Researcher: The target is a DUF465 domain-containing protein from Nitrososphaerota: MSEMIIEKLLEKRDLYLNTLKHIEFQLVTEPTDEEIIEIKKTQALTIEELKKIEQEISFLTSKKSS

The starting binder is a nanobody, numbered sequentially along its chain: QVQLQESGGGLEQPGGSLRLSCATSGVIFSKYSIGWYRQAPGKQRELVATFIGDRPFYYADFVEGRFTISRDNAKNTVYLQMNGLRPEDTAVYYCHAFPRFGRPSRLFGYWGQGTQVTVSS

Here is the predicted structure of the unmutated complex.
Amino acid sequence: MSEMIIEKLLEKRDLYLNTLKHIEFQLVTEPTDEEIIEIKKTQALTIEELKKIEQEISFLTSKKSS
Amino acid sequence: QVQLQESGGGLEQPGGSLRLSCATSGVIFSKYSIGWYRQAPGKQRELVATFIGDRPFYYADFVEGRFTISRDNAKNTVYLQMNGLRPEDTAVYYCHAFPRFGRPSRLFGYWGQGTQVTVSS
Repeated sequence: MSEMIIEKLLEKRDLYLNTLKHIEFQLVTEPTDEEIIEIKKTQALTIEELKKIEQEISFLTSKKSS
Repeated sequence: QVQLQESGGGLEQPGGSLRLSCATSGVIFSKYSIGWYRQAPGKQRELVATFIGDRPFYYADFVEGRFTISRDNAKNTVYLQMNGLRPEDTAVYYCHAFPRFGRPSRLFGYWGQGTQVTVSS
């Protein structure tokens, strides 16, 4: 049960990590200052989601090991 | 309303070739990065190649010159020509679109449903 939940969290993590890679590509294509602001907002939101996923995985794995 | 539909996957022998197509709607190519990713069972999705705006392709190191990304603006279609196929190329191949600038309506962009490529002897 928790193994399936962790697998789904890892899949979602992979999708957000892909978003961060794409943001890196966008930043090397000479965006305007306004575009950089929007790209950075998306980056911050994506990092926030990754932190939530990491916290949830850590919780599930620590519950298993204690 | 961004929609992506992959096609062209199938079974092939090592050394063979396949051409993947990604039909797009609701995408203005100059405003999106459009590319191909792949995912083998139990592995993470990995970038294969991407078109950034009107500009240069990125290819993963494992492509080793075997694959070519291209597009046909009149048909709203992006292609991946795959030559010299190897068993390790076996995966579901996904088309992915992400706005070049600004926020997507979803943080992970837009994905097609995928097309299976299987390379076996």

Where does it sit?

Modeller: On a mostly helical face of the target. The binder's framework meets target D14, L15, N18 and H22, while its CDR2 loop and L47 cover target F25. CDR3 reaches across target L15, Y16, T19 and Q26 to E35, I39, T42 and L45. All structures and outcomes here come from prediction, and real binding may differ.

Researcher: What does the replacement P99K do in the binder's CDR3?

Modeller: Predicted binding is about the same, so P99 stays. The hydrogen bond to target Q26 comes from the backbone, and lysine supplies it too. Binder F57 gains contact with target V28 and T29, while binder Y37 loses its hydrogen bond to target N18.

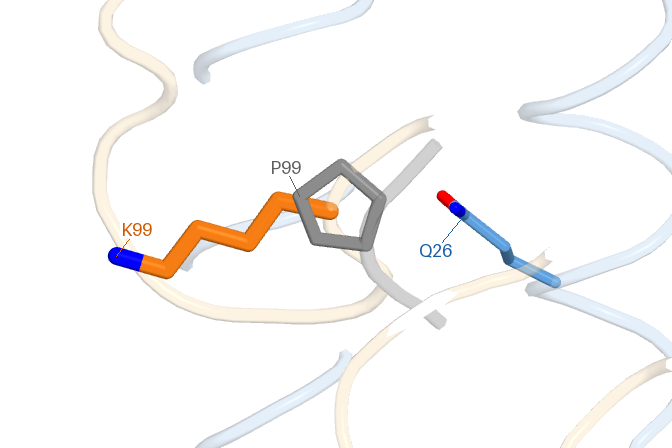
P99K beside target Q26, with the old side chain gray, the new one orange and target residues blue. In every panel, a dashed line is a polar contact in that particular model; the text follows the consensus of the predictions, so the two can differ.

Researcher: And F98H+G102S, both in CDR3?

Modeller: This design is predicted to bind worse and is dropped. F98 lies against target T19, H22 and Q26, and G102 grazes target E38 and T42. A smaller, more polar ring at 98 may fit less well, but the variant has no reliable placement, and the replacements cannot be separated.

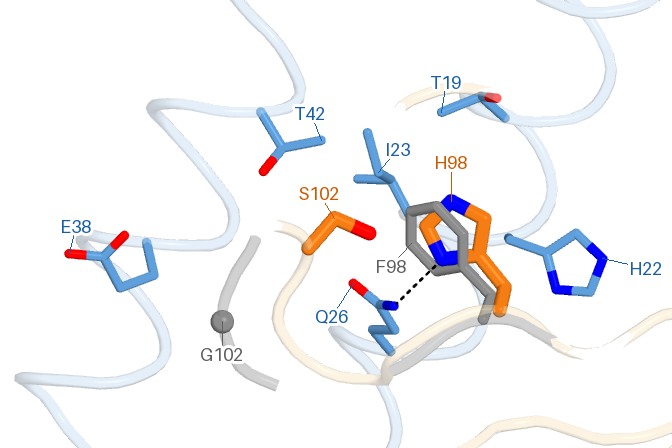
F98H+G102S with target T19, H22, I23, Q26, E38 and T42.

Researcher: What about P56V+F108L, in CDR2 and CDR3?

Modeller: The pair is expected to help, and this becomes the best design so far. Position 56 has no lasting target contact either way. Leucine covers target L15 and Y16 as phenylalanine does, so that hydrophobic patch seems not to need a ring. Binder F101 also trades target I39 for T29 and E30. Neither replacement can take the credit alone.

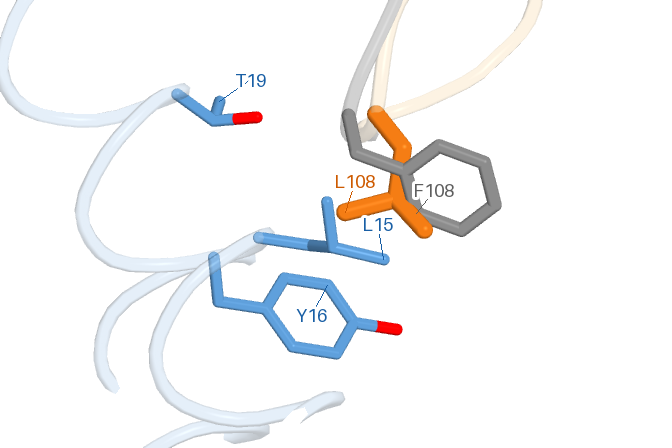
F108L with target L15, Y16 and T19.

Researcher: Building on that, what does F98I do?

Modeller: It is predicted to weaken binding, so F98 stays. Isoleucine still touches target T19 and H22 but loses Q26. The binder shifts, and its framework gives up contacts with target D14 and L15. A broad ring probably fills this space better than a short, branched chain.

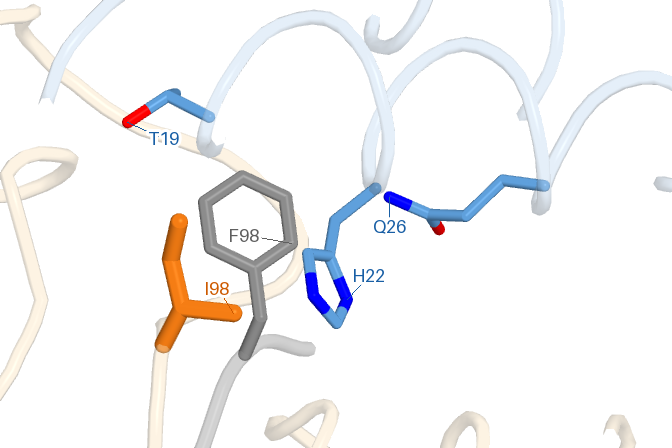
F98I with target T19, H22 and Q26.

Researcher: How does S33Q fare in CDR1?

Modeller: Predicted binding is stronger, making this the best design so far. Serine offers only a hydrogen bond to target H22. Glutamine keeps that, reaches the backbone of H22 as well, and rests against H22 and target F25. Its extra length and its amide plausibly explain the gain. Binder F98 also picks up target I23.

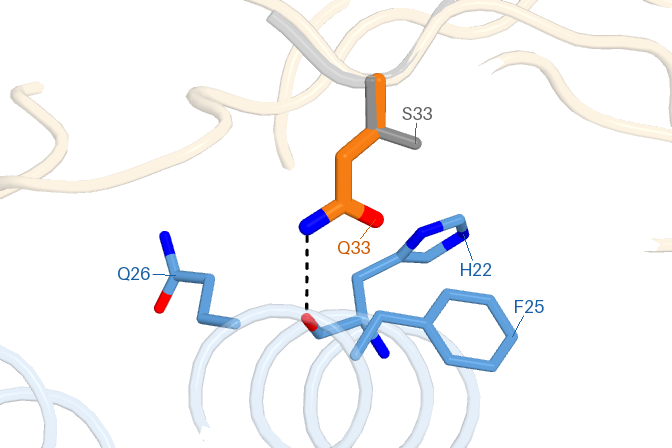
S33Q with target H22, F25 and Q26.

Researcher: What happens with P99I+F101I in CDR3?

Modeller: The design is predicted to bind much worse and is set aside. P99 bonds to target Q26 through its backbone, and F101 covers target T29, P31 and E35. With both isoleucines, the binder finds no dependable position. Losing proline's rigidity might contribute, though lysine is tolerated there, so the cause is unclear.

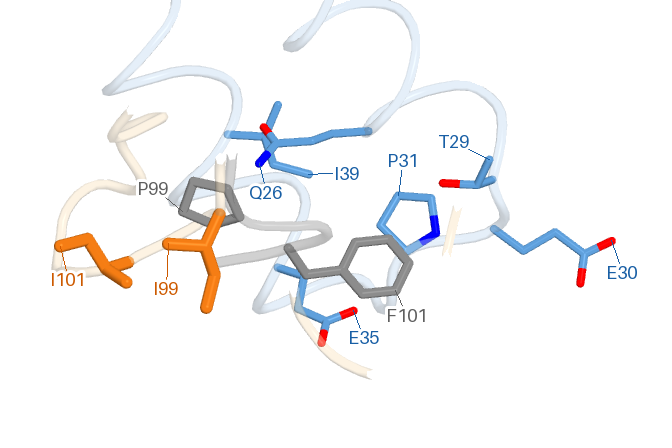
P99I+F101I laid onto the earlier design's pose, with target Q26, T29, E30, P31, E35 and I39.

Researcher: And P99R alone?

Modeller: That is expected to hurt, so proline remains. The backbone bond from 99 to target Q26 disappears, and arginine makes no lasting contact instead. The binder shifts, with its R100 engaging Q26 while its Y37 slips off target N18 and H22. Positive charge alone seems an unlikely cause, given the neutral result with lysine in the starting design.

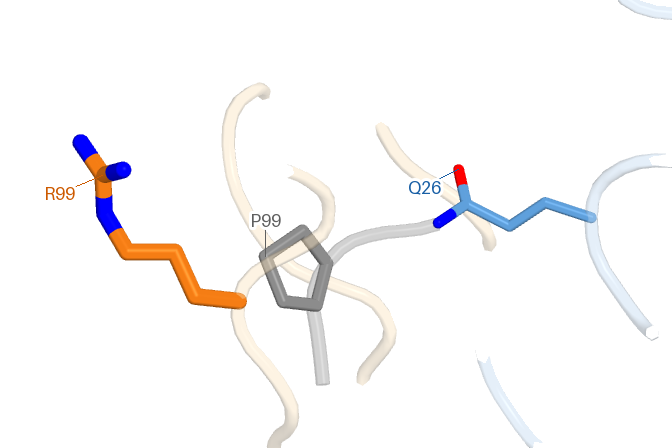
P99R with target Q26.

Researcher: What about F101I+G102K?

Modeller: Predicted binding hardly changes, and the pair is not kept. I101 leaves target T29 and P31 but holds E35, adds I39 and bonds to Q26 through its backbone. Glycine 102 only brushes the target, and lysine finds no partner. Binder Q33 loses target F25, so gains and losses may cancel.

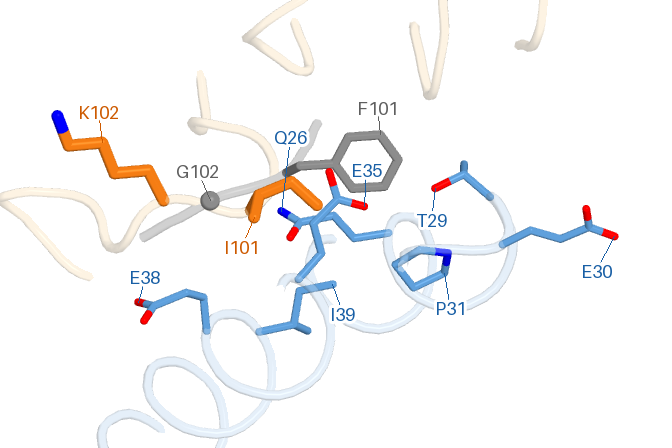
F101I+G102K with target Q26, T29, P31, E35, E38 and I39.

Researcher: How does P99L+L108R do, both in CDR3?

Modeller: It is predicted to weaken binding greatly and is discarded. L99 keeps the backbone bond to target Q26. R108 still touches target L15 and Y16, but brings a charge to that hydrophobic patch and close to the positive target K12, which is probably unfavorable. Binder Q33 also loses target F25 and the H22 backbone. Either replacement could be responsible.

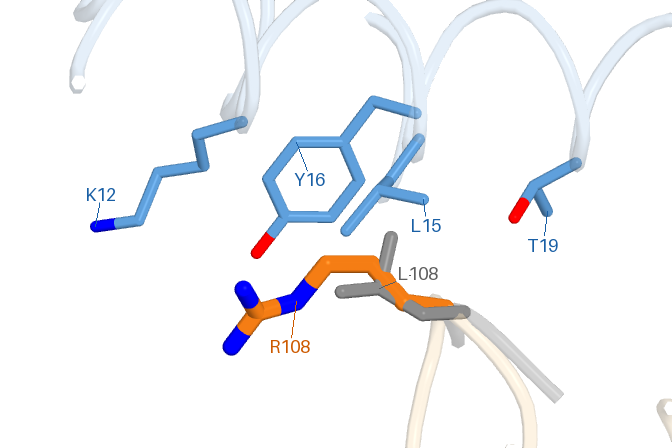
L108R with target K12, L15, Y16 and T19.

Researcher: And F57W+R103Y, in CDR2 and CDR3?

Modeller: Predicted binding stays level, so neither is adopted. Neither ring at 57 holds onto the target. R103 forms a salt bridge with target E38, whereas tyrosine lies against target L45. The hydrophobic contact may make up for the lost charge pair.

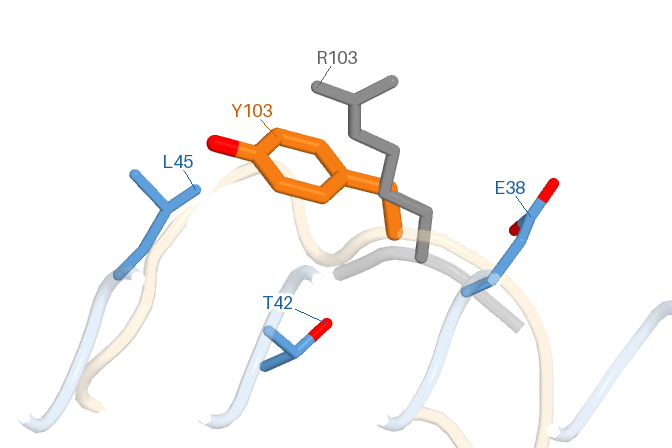
R103Y with target E38, T42 and L45.

Researcher: What about F57I+R103S at the same positions?

Modeller: This one is predicted to bind worse and is not kept. I57 gains contact with target F25, but S103 trades the salt bridge to target E38 for a backbone bond to T42. Binder Q33 loses the target H22 backbone, and binder F98 loses target I23. Serine may be too small to compensate as tyrosine might, though position 57 changes too.

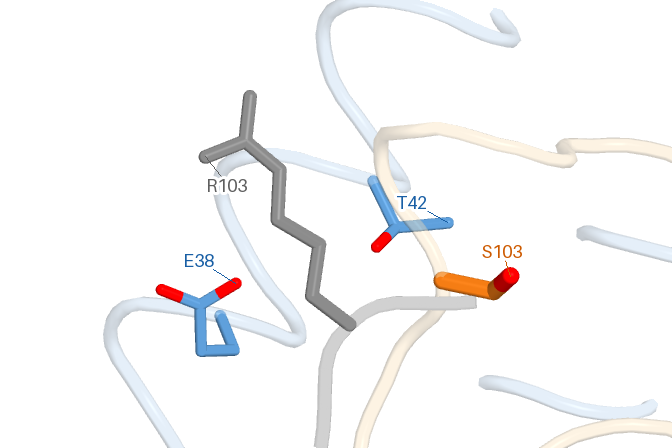
R103S with target E38 and T42.

Researcher: What does F101I+G102A do?

Modeller: Predicted binding is far weaker, and the pair is dropped. I101 lies on target E35, E38 and I39, while A102 touches target T42 and makes backbone bonds to it and Q26. Yet binder Q33 loses target F25 and the H22 backbone, and binder Y37 stops resting on H22. Since F101I+G102K is neutral, alanine looks responsible in this setting. The contacts do not show why, as that neutral design shares some of these losses.

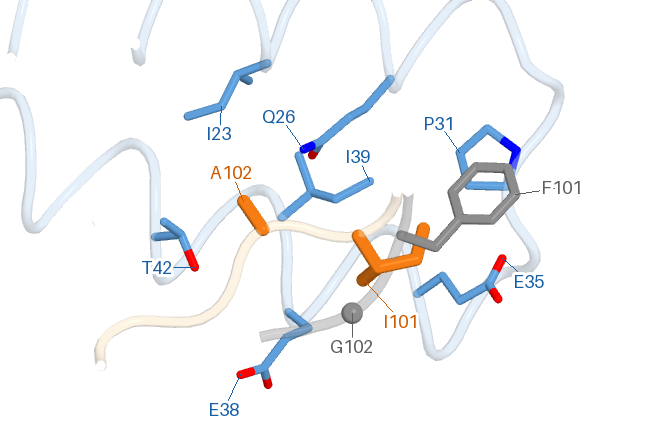
F101I+G102A with target Q26, P31, E35, E38, I39 and T42.

Researcher: And G102K by itself?

Modeller: It is expected to make little difference, so glycine stays. Lysine only skims target E38 and T42, without forming a salt bridge. Binder Q33 and F101 gain hydrogen bonds to target Q26, while contacts around target H22 and F25 are lost.

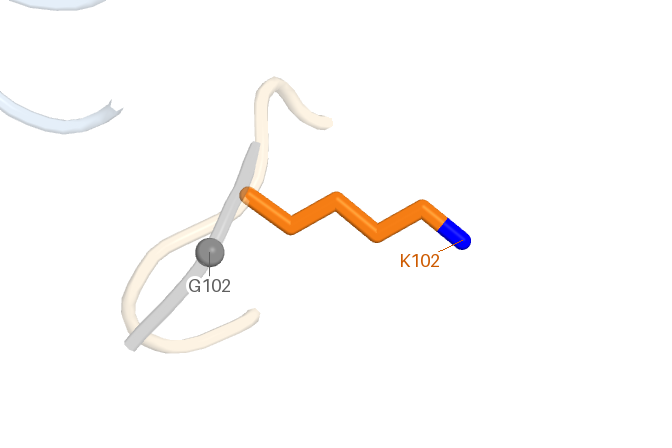
G102K, with no target residue near enough to draw.

Researcher: What about F101I+S105E, both in CDR3?

Modeller: Together they are predicted to strengthen binding, giving the best design so far. I101 keeps target P31 and E35 and exchanges T29 for Q26 and I39, a plausible fit for a branched hydrophobic chain. Neither serine nor glutamate at 105 holds a target contact. Isoleucine brings no gain in its other pairings, so the credit stays with the pair.

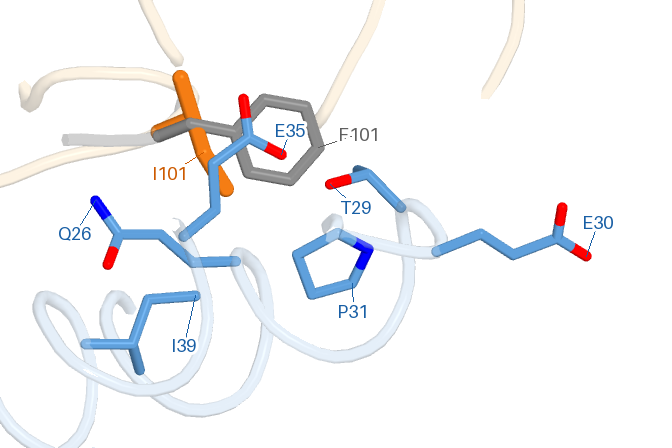
F101I with target Q26, T29, P31, E35 and I39.

Researcher: From there, how does Q33E+I101F fare?

Modeller: It is expected to hurt, so Q33 and I101 remain. Glutamate hydrogen-bonds to target H22 and Q26 but loses F25 and the H22 backbone. Unlike glutamine, its side chain normally cannot donate a hydrogen bond to a backbone carbonyl. F101 keeps target E35 and I39 but loses Q26 and P31. Both replacements may contribute.

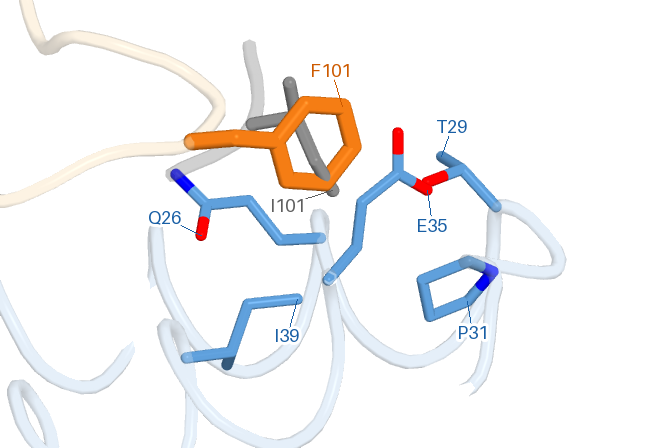
I101F with target Q26, T29, P31, E35 and I39.

Researcher: And Y58F+F98G, in CDR2 and CDR3?

Modeller: The design is predicted to bind far worse and is set aside. Y58 rests on target F25, and F98 on target T19, H22 and I23. The variant cannot be placed with confidence. Removing the whole side chain at 98 is the likelier cause, given the isoleucine result, though Y58 also loses its hydroxyl.

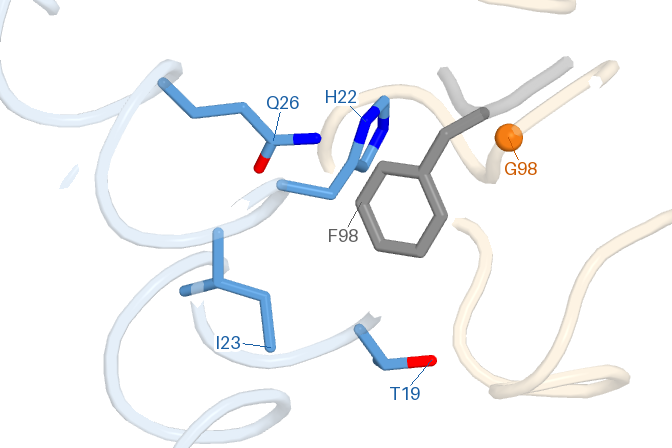
F98G with target T19, H22, I23 and Q26.

Researcher: What does I34L+G53A do, in CDR1 and CDR2?

Modeller: Predicted binding is essentially unchanged, and neither is carried forward. These are modest replacements at positions with no lasting target contact before or after. Binder Q33 lies less closely on target H22, and binder I101 loses target I39, at no apparent cost.

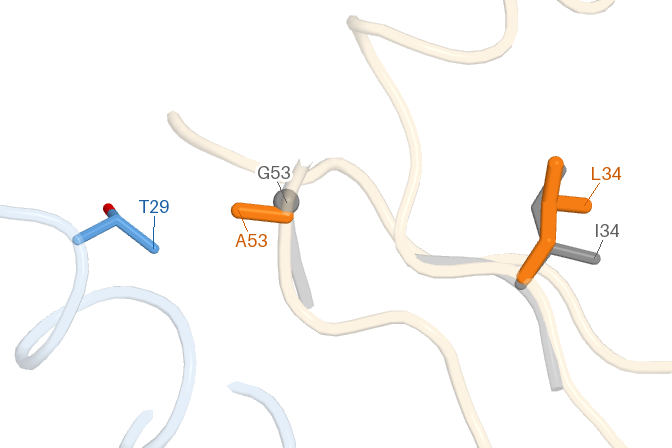
I34L+G53A with target T29.

Researcher: And G53A+G102K?

Modeller: It is predicted to bind about equally well and is not kept. A53 just brushes target T29. K102 loses glycine's backbone bond to target Q26, but binder I101 forms one instead, which may compensate.

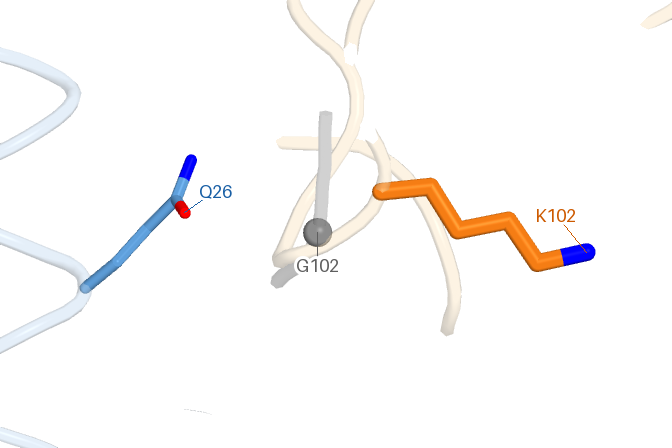
G102K with target Q26.

Researcher: Which design is best overall?

Modeller: The one carrying S33Q+P56V+F101I+S105E+F108L. It is predicted to bind far better than the start, with moderate confidence in the modelled interface.

Its sequence is: QVQLQESGGGLEQPGGSLRLSCATSGVIFSKYQIGWYRQAPGKQRELVATFIGDRVFYYADFVEGRFTISRDNAKNTVYLQMNGLRPEDTAVYYCHAFPRIGRPERLLGYWGQGTQVTVSS

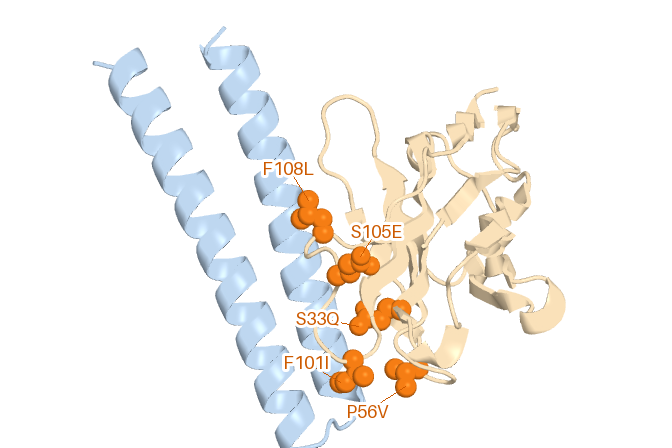
The whole final complex, with the target pale blue, the binder pale orange and side chains that differ from the start as orange spheres.

Researcher: So what does this target want from a binder?

Modeller: The predictions favor close coverage of target H22 and F25. Binder Q33 reaches both with a long, neutral polar side chain and is the only single replacement expected to help on its own. Binder Y37 and H96 add hydrogen bonds to H22, while L47, T50, I52 and Y58 surround F25. Binder 98 appears to need a large hydrophobic ring over target T19, H22 and I23.

They also favor hydrophobic side chains on either side: binder L107, L108 and W111 around target L15 and Y16, and binder I101 against target P31 and I39, in a design that also carries E105. Target Q26 takes backbone hydrogen bonds from binder P99 and G102, where no replacement improves predicted binding.

The predictions argue against shrinking binder 98 or putting arginine at 99. From paired replacements, and so less certainly, they also disfavor glutamate at 33, isoleucine or leucine at 99, alanine or serine at 102, serine at 103 and arginine at 108. New contacts along CDR3 are not enough by themselves, as several designs with weaker predicted binding gain them while loosening their hold on target H22.